# Substitutions in an antibody Fv against gacY

An arginine on a surface loop marked the binding site on gacY, a Rho GTPase-activating protein from Dictyostelium discoideum. All structures and binding effects described here came from computation rather than measurement.

Target: APLEDVINRPDNPGEIPVLFEKGIAYLSRRGLQVEGLFRLSGANSQIKSLRQGFDQGEDVDLEDVEDVHTVAGLLKLYLRELPSPLFPFDLYSSFIEISKGEQTKPQKVESLKLLLSLLPPANKALSKHLFKFLGKVIENSSVNKMNSVNLSIVFAPNLLKDKEGNVMDAVADAQFVNQVVQLILDNINILF

Starting Fv: VH: QVQLVQSGAEVKKPGSSVKVSCKASGGTFSDYAMNWVRQAPGQGLEWIGQIIPIFGTANYNAKFQGRVTITVDKSTTTAYMELSSLRSEDTAVYFCARGPYYDFWSGAFDIWGQGTTVTVSS VL: DIQMTQSPSSLSASVGDRVTITCKASQDISSYVAWYQQKPGKAPKFLIYAASSLQSGVPDRFSGSGSGTDFTLTISSLQPEDFATYFCQQYDSYPYTFGQGTKLEIK

This is the structural model for those sequences.
Amino acid sequence: APLEDVINRPDNPGEIPVLFEKGIAYLSRRGLQVEGLFRLSGANSQIKSLRQGFDQGEDVDLEDVEDVHTVAGLLKLYLRELPSPLFPFDLYSSFIEISKGEQTKPQKVESLKLLLSLLPPANKALSKHLFKFLGKVIENSSVNKMNSVNLSIVFAPNLLKDKEGNVMDAVADAQFVNQVVQLILDNINILF
Amino acid sequence: QVQLVQSGAEVKKPGSSVKVSCKASGGTFSDYAMNWVRQAPGQGLEWIGQIIPIFGTANYNAKFQGRVTITVDKSTTTAYMELSSLRSEDTAVYFCARGPYYDFWSGAFDIWGQGTTVTVSS
Amino acid sequence: DIQMTQSPSSLSASVGDRVTITCKASQDISSYVAWYQQKPGKAPKFLIYAASSLQSGVPDRFSGSGSGTDFTLTISSLQPEDFATYFCQQYDSYPYTFGQGTKLEIK
Repeated sequence: APLEDVINRPDNPGEIPVLFEKGIAYLSRRGLQVEGLFRLSGANSQIKSLRQGFDQGEDVDLEDVEDVHTVAGLLKLYLRELPSPLFPFDLYSSFIEISKGEQTKPQKVESLKLLLSLLPPANKALSKHLFKFLGKVIENSSVNKMNSVNLSIVFAPNLLKDKEGNVMDAVADAQFVNQVVQLILDNINILF
Repeated sequence: QVQLVQSGAEVKKPGSSVKVSCKASGGTFSDYAMNWVRQAPGQGLEWIGQIIPIFGTANYNAKFQGRVTITVDKSTTTAYMELSSLRSEDTAVYFCARGPYYDFWSGAFDIWGQGTTVTVSS
Repeated sequence: DIQMTQSPSSLSASVGDRVTITCKASQDISSYVAWYQQKPGKAPKFLIYAASSLQSGVPDRFSGSGSGTDFTLTISSLQPEDFATYFCQQYDSYPYTFGQGTKLEIK
């Protein structure tokens, strides 16, 4: 379902999907010190089962999930399967052009600030919650081993997609997609 | 276009070790997981393990615990699989195979090396 | 470990036939199944991922279906080049495991 439809459902009282709210809360309590968070994988079928529970409006309780990587995978799966990516298709080329450009990093950050302001309200809200949480993951990188480079590699294919892209063939522009996401991760306090 | 080219056939004695290489061309080596899969004569496929080059971490099938080491050399875009304490049952074709590691539901292997035959005989 | 059991182990069919190969997982793996084709002396060729998604460049006579524990690969109109052994593979969780293979022989 489109992100805007999800946040408008009666079973979703907040400004972001309840799946994300609960997932971030879970990972804030249990995941920040876990090596390889978002890089290592839980069982894919368990992740999908949890996703389906949230999609059906069930009151899913993540506290019973023992494997932290399953909850991390749930957040990634949600982003991956959005009909329109968190950073929408029509802004893809704009994000890539910032990465390719010859501007200084401060100038690129100013361009990113403007570009992020163009996100639809639901996308903007989710981006803020996600990236503020990822900032906490980076703060713990000495233990969890997930710095901004590592997180950009993991998250970039889930955040930006070329409309023509196939999941198995999404290699074109990969360096630029990773670079722009890393730039966001390195400047969270300024951008959000 | 990504291609995986493996080292040549090996004949080994029981108790020795073998190290098979898998060179990736096409420049996307660090963005994918490199897997090793073997196939004994007339048998099915068996996953040995994988390495994620950018992190340098390997995951192994417990069946090969203590006998296998998977490594990478990022400067040459080459993955290696070393199997020690060889037995006749290790006679097989060994394949390297690529899969995207950053997409948790993409554990399928889309590009395979040509295979390396390892024969263990006295 | 998740066991993948294929049926049948072998079968013979004529060009033009519809062929179905099944794969059963020892536990619910949702749709995390891939299918491969392997010809003698060659590496496996990737056909299908996510149980039903056809890889680019694979002829549309190949299709996959299933969810949970039961999966099928179907060739709607068998061609001479489809003589091969077919493997399913789960990628739900480590260790990744393959079915034992189904050898398809052309009569």

Numbering ran sequentially along each chain. In the starting model, that arginine, target Arg39, met heavy-chain Phe55 and Thr57. Heavy-chain Phe104 and Trp105 lay against the target helix bearing Leu77 and Arg80, while light-chain Asp92 hydrogen-bonded to target Asn44 and Ser45. Each variant was built on, and compared with, the best design so far, called the template.

## Heavy-chain Ile52Tyr/Ala108Tyr/Ile111Tyr

The Ile52Tyr/Ala108Tyr/Ile111Tyr substitutions compromised predicted affinity. Of the original residues, in CDR-H2 and CDR-H3, only heavy-chain Ala108 had grazed the target, at Met168. The variant could not be placed reliably, so contacts offered no explanation, and it was dropped.

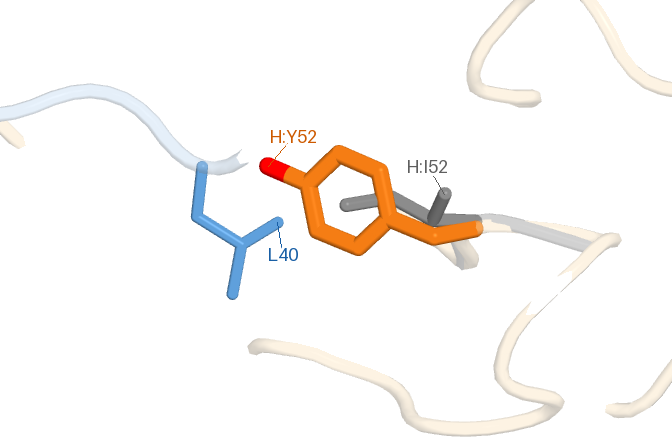
Heavy-chain Ile52Tyr near target Leu40, with the old binder overlaid on the new pose, the old side chain gray, the new orange and the target blue. Throughout, dashed lines are the polar contacts of just the one model drawn; the discussion ignores those that don't recur across predictions.

## Heavy-chain Ala108Pro/Ile111Tyr

Carrying Ala108Pro/Ile111Tyr, the Fv was predicted to be a stronger binder than the template. Neither new CDR-H3 residue made lasting target contact, and heavy-chain Pro100 left target Met168 as the pose shifted. Proline restricts the backbone and may have reshaped the loop, but the contacts did not explain the gain. Both substitutions were kept.

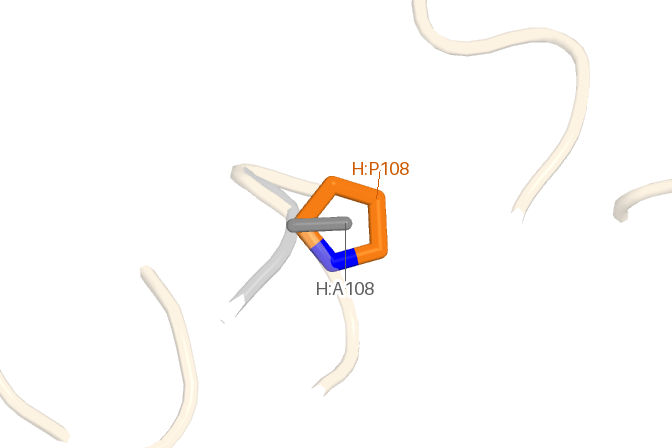
Heavy-chain Ala108Pro, with the old binder overlaid on the new pose and no target residue near enough to draw.

## Heavy-chain Asp31Tyr/Ala33Tyr and light-chain Leu54Arg

Engineered into the template, Asp31Tyr/Ala33Tyr with Leu54Arg tightened modelled binding. In CDR-H1, heavy-chain Tyr31 reached target Ala174, whereas aspartate had lacked a steady partner. The other substituted positions remained out of contact.

The pose moved, bringing heavy-chain Tyr101, Tyr102 and Asp103 against target Ala170, Ile153 and Pro157, respectively. Heavy-chain Phe104 lost target Lys76, and heavy-chain Trp105 lost target Arg80. The added nonpolar packing may have outweighed these losses. This variant became the template.

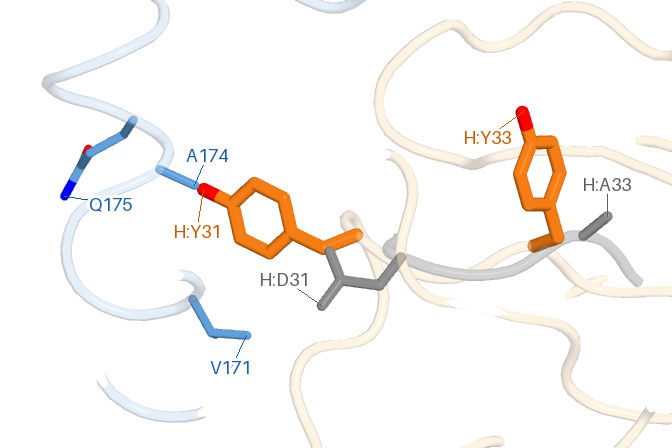
Heavy-chain Asp31Tyr/Ala33Tyr with target Val171, Ala174 and Gln175.

## Heavy-chain Tyr101Thr and light-chain Tyr32Asn/Asp92Trp/Tyr94Thr

Relative to the template, Tyr101Thr with Tyr32Asn/Asp92Trp/Tyr94Thr greatly weakened the computed association. Heavy-chain Tyr101 had rested on target Ala170, and light-chain Tyr32 and Tyr94 had together covered target Ser41, Asn44 and Ser45. Removing those rings while putting a bulky indole in place of the hydrogen-bonding light-chain Asp92 plausibly disrupted the fit. No dependable pose emerged, and the template stood.

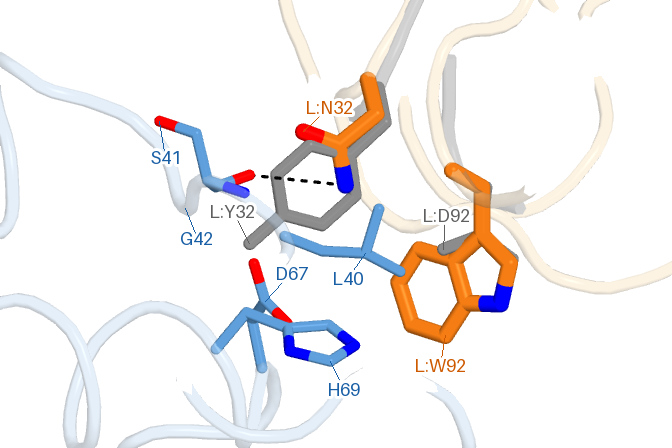
Light-chain Asp92Trp/Tyr32Asn with target Leu40, Ser41, Gly42, Asp67 and His69, the old binder overlaid on the new pose.

## Heavy-chain Tyr31Asp/Tyr33Ala/Thr57Glu/Pro108Tyr and light-chain Arg54Leu

Tyr31Asp/Tyr33Ala/Thr57Glu/Pro108Tyr with Arg54Leu made predicted binding slightly stronger. Three substitutions restored starting residues, giving up the contact with target Ala174. In CDR-H2, heavy-chain Glu57 lay against target Arg39 in place of threonine's hydrogen bond, but also approached the like-charged target Glu35. Heavy-chain Tyr108, like proline, had no steady partner.

In the shifted pose, heavy-chain Phe104 gained target Lys76 and Leu77, and heavy-chain Trp105 traded target Lys76 for Asn44. Heavy-chain Tyr101 and Asp103 left target Ala170 and Pro157. No single substitution could be credited, and all were carried forward.

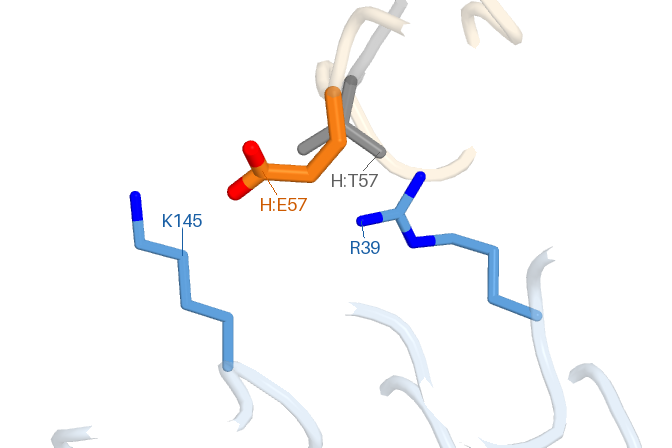
Heavy-chain Thr57Glu with target Arg39 and Lys145.

## Heavy-chain Glu57Thr/Asn59Trp

The Glu57Thr/Asn59Trp substitutions severely compromised predicted affinity. In CDR-H2, heavy-chain Glu57 and Asn59 had touched target Arg39 and Leu40, respectively. Tryptophan may have been too large beside this target loop, although the pose was too uncertain to tell. Neither substitution was kept.

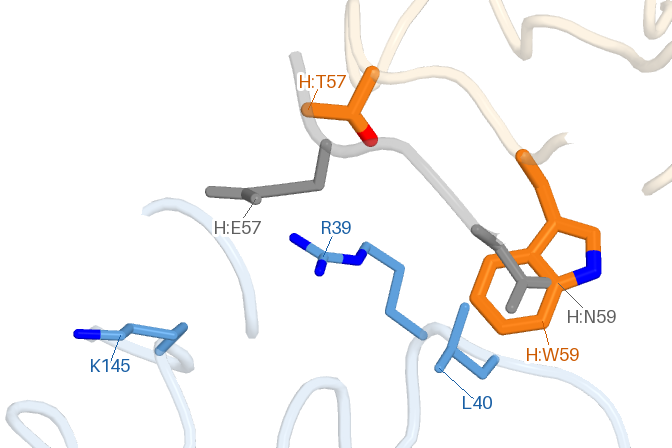
Heavy-chain Glu57Thr/Asn59Trp with target Arg39, Leu40 and Lys145.

## Heavy-chain Glu57Thr/Trp105Leu/Ser106Thr

Carrying Glu57Thr/Trp105Leu/Ser106Thr, the Fv was expected to bind more weakly than the template. Heavy-chain Trp105 in CDR-H3 had covered target Asn44, Lys48 and Leu77, whereas the smaller leucine only brushed the surface. Heavy-chain Thr57, Thr106 and Tyr102 formed hydrogen bonds to target Arg39, Asn44 and Pro157, respectively, but these apparently did not compensate for the lost packing. The variant was set aside.

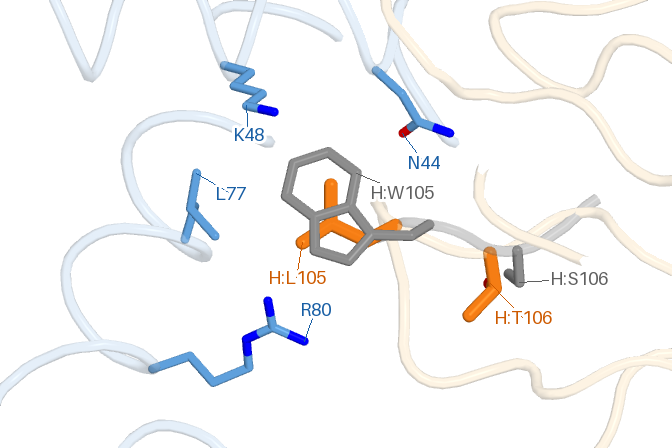
Heavy-chain Trp105Leu/Ser106Thr with target Asn44, Lys48, Leu77 and Arg80.

## Heavy-chain Glu57Thr/Phe104Tyr

Relative to the template, Glu57Thr/Phe104Tyr sharply weakened the modelled association. Heavy-chain Phe104 had nestled among target Gly73, Lys76, Leu77 and Arg80. Tyrosine instead met target Ile47 and Leu77, and the neighbouring heavy-chain Trp105 lost its packing. The added hydroxyl perhaps fitted poorly in this tight, largely nonpolar spot. Heavy-chain Thr57 regained its hydrogen bond to target Arg39, but its effect could not be separated. The template was retained.

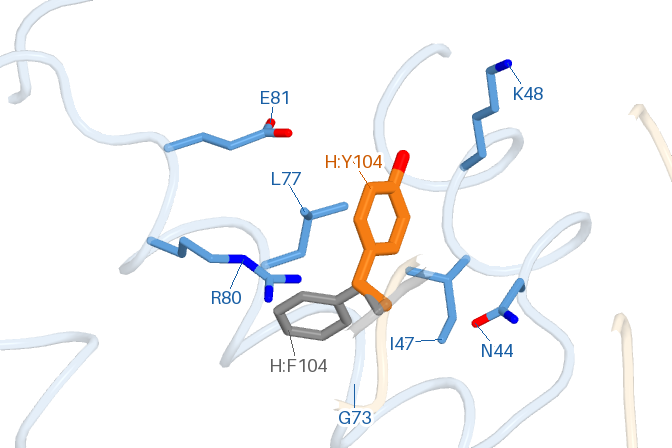
Heavy-chain Phe104Tyr with target residues including Ile47, Gly73, Leu77 and Arg80.

## Heavy-chain Trp105Phe and light-chain Ser93Arg

Trp105Phe with Ser93Arg made predicted binding stronger. Heavy-chain Phe105 kept target Asn44 and Leu77 and exchanged target Lys48 for Ile47, a good hydrophobic partner for a phenyl ring. In CDR-L3, light-chain Arg93 preserved serine's contact with target Ala43 and added a hydrogen bond to target Ser45. Either change could have produced the gain, and both entered the template.

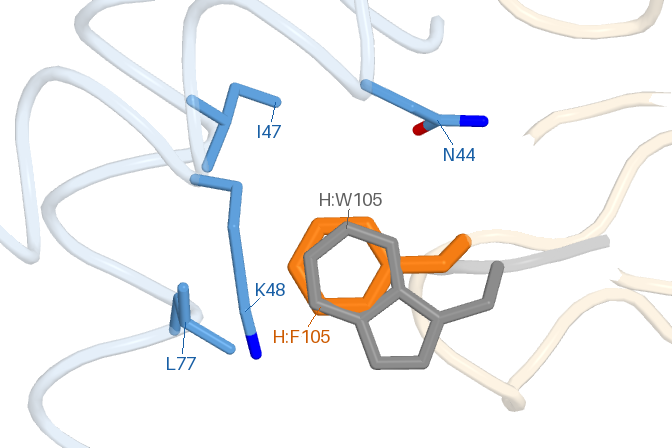
Heavy-chain Trp105Phe with target Asn44, Ile47, Lys48 and Leu77.

## Heavy-chain Phe105Asp and light-chain Asp92Thr

The Phe105Asp and Asp92Thr substitutions badly compromised computed affinity. A charge replaced the ring that had faced target Ile47 and Leu77. The light chain also lost the carboxylate at target Asn44 and Ser45, where a helix begins and exposed backbone amides suit an acceptor. Either could have hurt, but no trustworthy pose was available to check. Both were discarded.

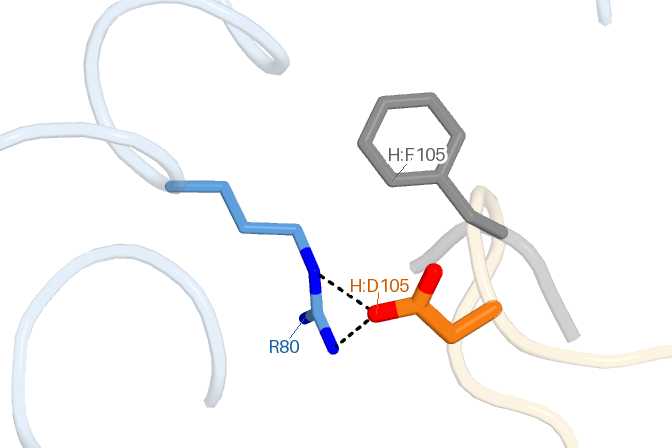
Heavy-chain Phe105Asp with target Arg80, the old binder overlaid on the new pose.

## Heavy-chain Glu57Thr/Phe105Asp and light-chain Arg93Ser

Introduced into the template, Glu57Thr/Phe105Asp with Arg93Ser greatly loosened predicted binding. Heavy-chain Asp105 gave up the ring's packing for a salt bridge with target Arg80, and heavy-chain Asp103 paired with target Lys76. Heavy-chain Thr57 hydrogen-bonded to target Arg39, while light-chain Ser93 lacked arginine's bond to target Ser45. Heavy-chain Tyr102 lost target Arg80 and Pro157. Salt bridges, which carry a desolvation cost, seemed a poor exchange. The template stayed.

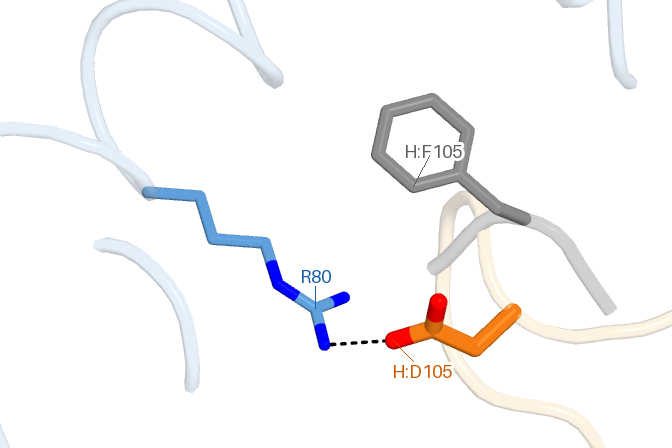
Heavy-chain Phe105Asp beside target Arg80, with the old binder superimposed on this variant's pose.

## Light-chain Asp92Glu

Relative to the template, Asp92Glu slightly weakened the predicted association. Glutamate kept the hydrogen bonds to target Asn44 and Ser45 and also touched target Ala43. Light-chain Tyr94 gained a bond to the backbone of target Ser41, but light-chain Arg93 lost its bond to target Ser45. The extra methylene probably disturbed this network a little, and aspartate was retained.

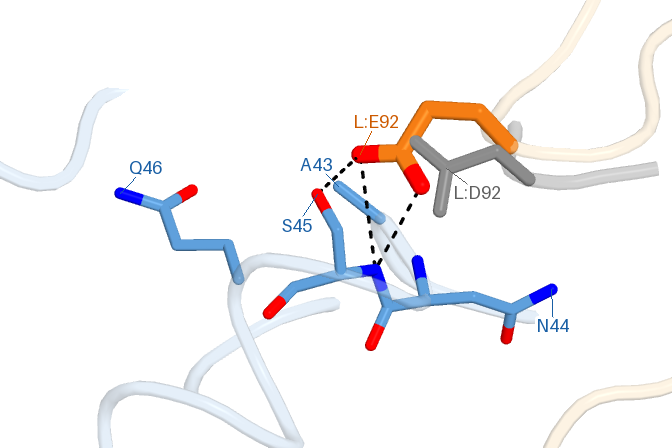
Light-chain Asp92Glu with target Ala43, Asn44, Ser45 and Gln46.

## Heavy-chain Asp31Tyr/Phe105Glu and light-chain Arg93Ser

Asp31Tyr/Phe105Glu with Arg93Ser made modelled binding weaker. This time heavy-chain Tyr31 only skimmed target Ala174 and Asn178. Heavy-chain Glu105 grazed target Asn44 and lost target Ile47 and Leu77, consistent with a carboxylate avoiding a nonpolar surface. Light-chain Ser93 again lacked the bond to target Ser45. Nothing was carried forward.

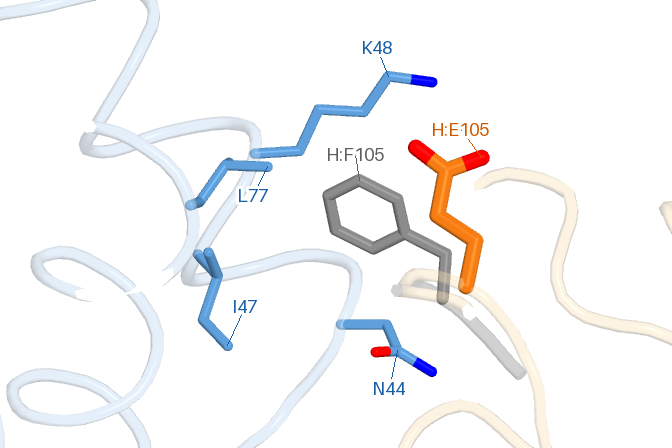
Heavy-chain Phe105Glu with target Asn44, Ile47, Lys48 and Leu77.

## Heavy-chain Glu57Thr/Phe105His and light-chain Arg93Ser

The Glu57Thr/Phe105His and Arg93Ser substitutions heavily compromised predicted affinity. Heavy-chain His105 held none of phenylalanine's contacts, suggesting that a small polar ring was insufficient. Heavy-chain Thr57 hydrogen-bonded to target Arg39, but heavy-chain Tyr101 lost its bond to that residue's backbone, and light-chain Ser93 touched only target Ala43. The template was unchanged.

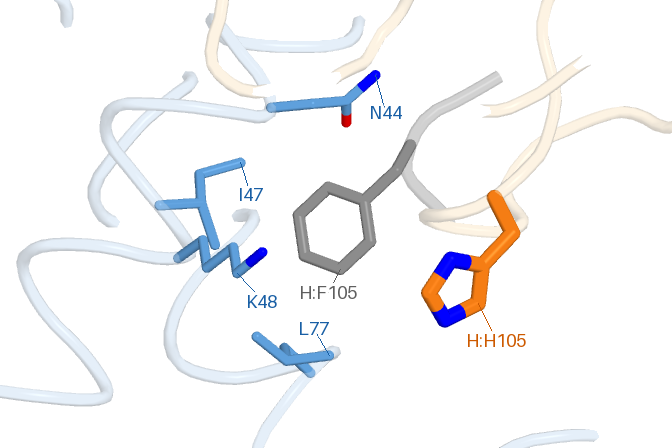
Heavy-chain Phe105His with target Asn44, Ile47, Lys48 and Leu77.

## Final design: heavy-chain Thr57Glu/Trp105Phe/Ala108Tyr/Ile111Tyr and light-chain Ser93Arg

The best design overall was the variant that introduced heavy-chain Trp105Phe and light-chain Ser93Arg. It was predicted to bind far better than the starting Fv, with a confidently modelled interface.

Final Fv: VH: QVQLVQSGAEVKKPGSSVKVSCKASGGTFSDYAMNWVRQAPGQGLEWIGQIIPIFGEANYNAKFQGRVTITVDKSTTTAYMELSSLRSEDTAVYFCARGPYYDFFSGYFDYWGQGTTVTVSS VL: DIQMTQSPSSLSASVGDRVTITCKASQDISSYVAWYQQKPGKAPKFLIYAASSLQSGVPDRFSGSGSGTDFTLTISSLQPEDFATYFCQQYDRYPYTFGQGTKLEIK

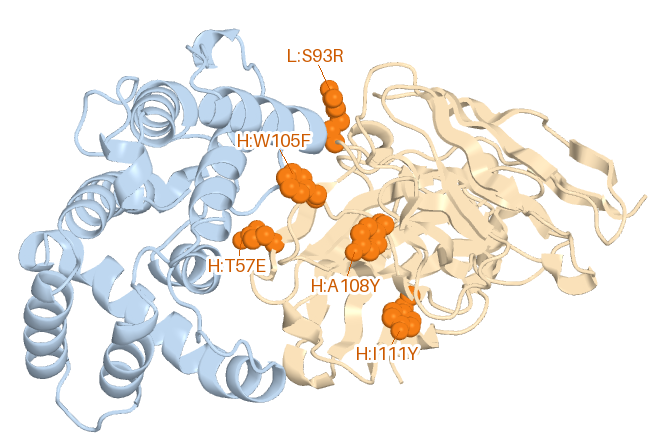
The final complex, with the target pale blue, the binder pale orange and side chains that differ from the start as orange spheres.

## What gacY wanted from a binder

The predictions favored hydrophobic rings at heavy-chain 104 and 105, against target Ile47 and Leu77, with phenylalanine at both faring best. Heavy-chain Ile54 and Phe55, never varied, covered another patch around target Ile153. At target Asn44 and Ser45, the predictions favored hydrogen bonding from a short carboxylate at light-chain 92, accompanied by light-chain Arg93 and Tyr32. Heavy-chain Glu57 beside target Arg39 was a tentative preference, since every reversion fared worse but came with other substitutions.

The predictions argued against acidic residues, histidine or leucine at heavy-chain 105, tyrosine at heavy-chain 104, bulky aromatics at heavy-chain 52 or 59, and removing the carboxylate at light-chain 92, although each was tested only in combination. New hydrogen bonds and salt bridges did not rescue variants that gave up the aromatic packing of CDR-H3.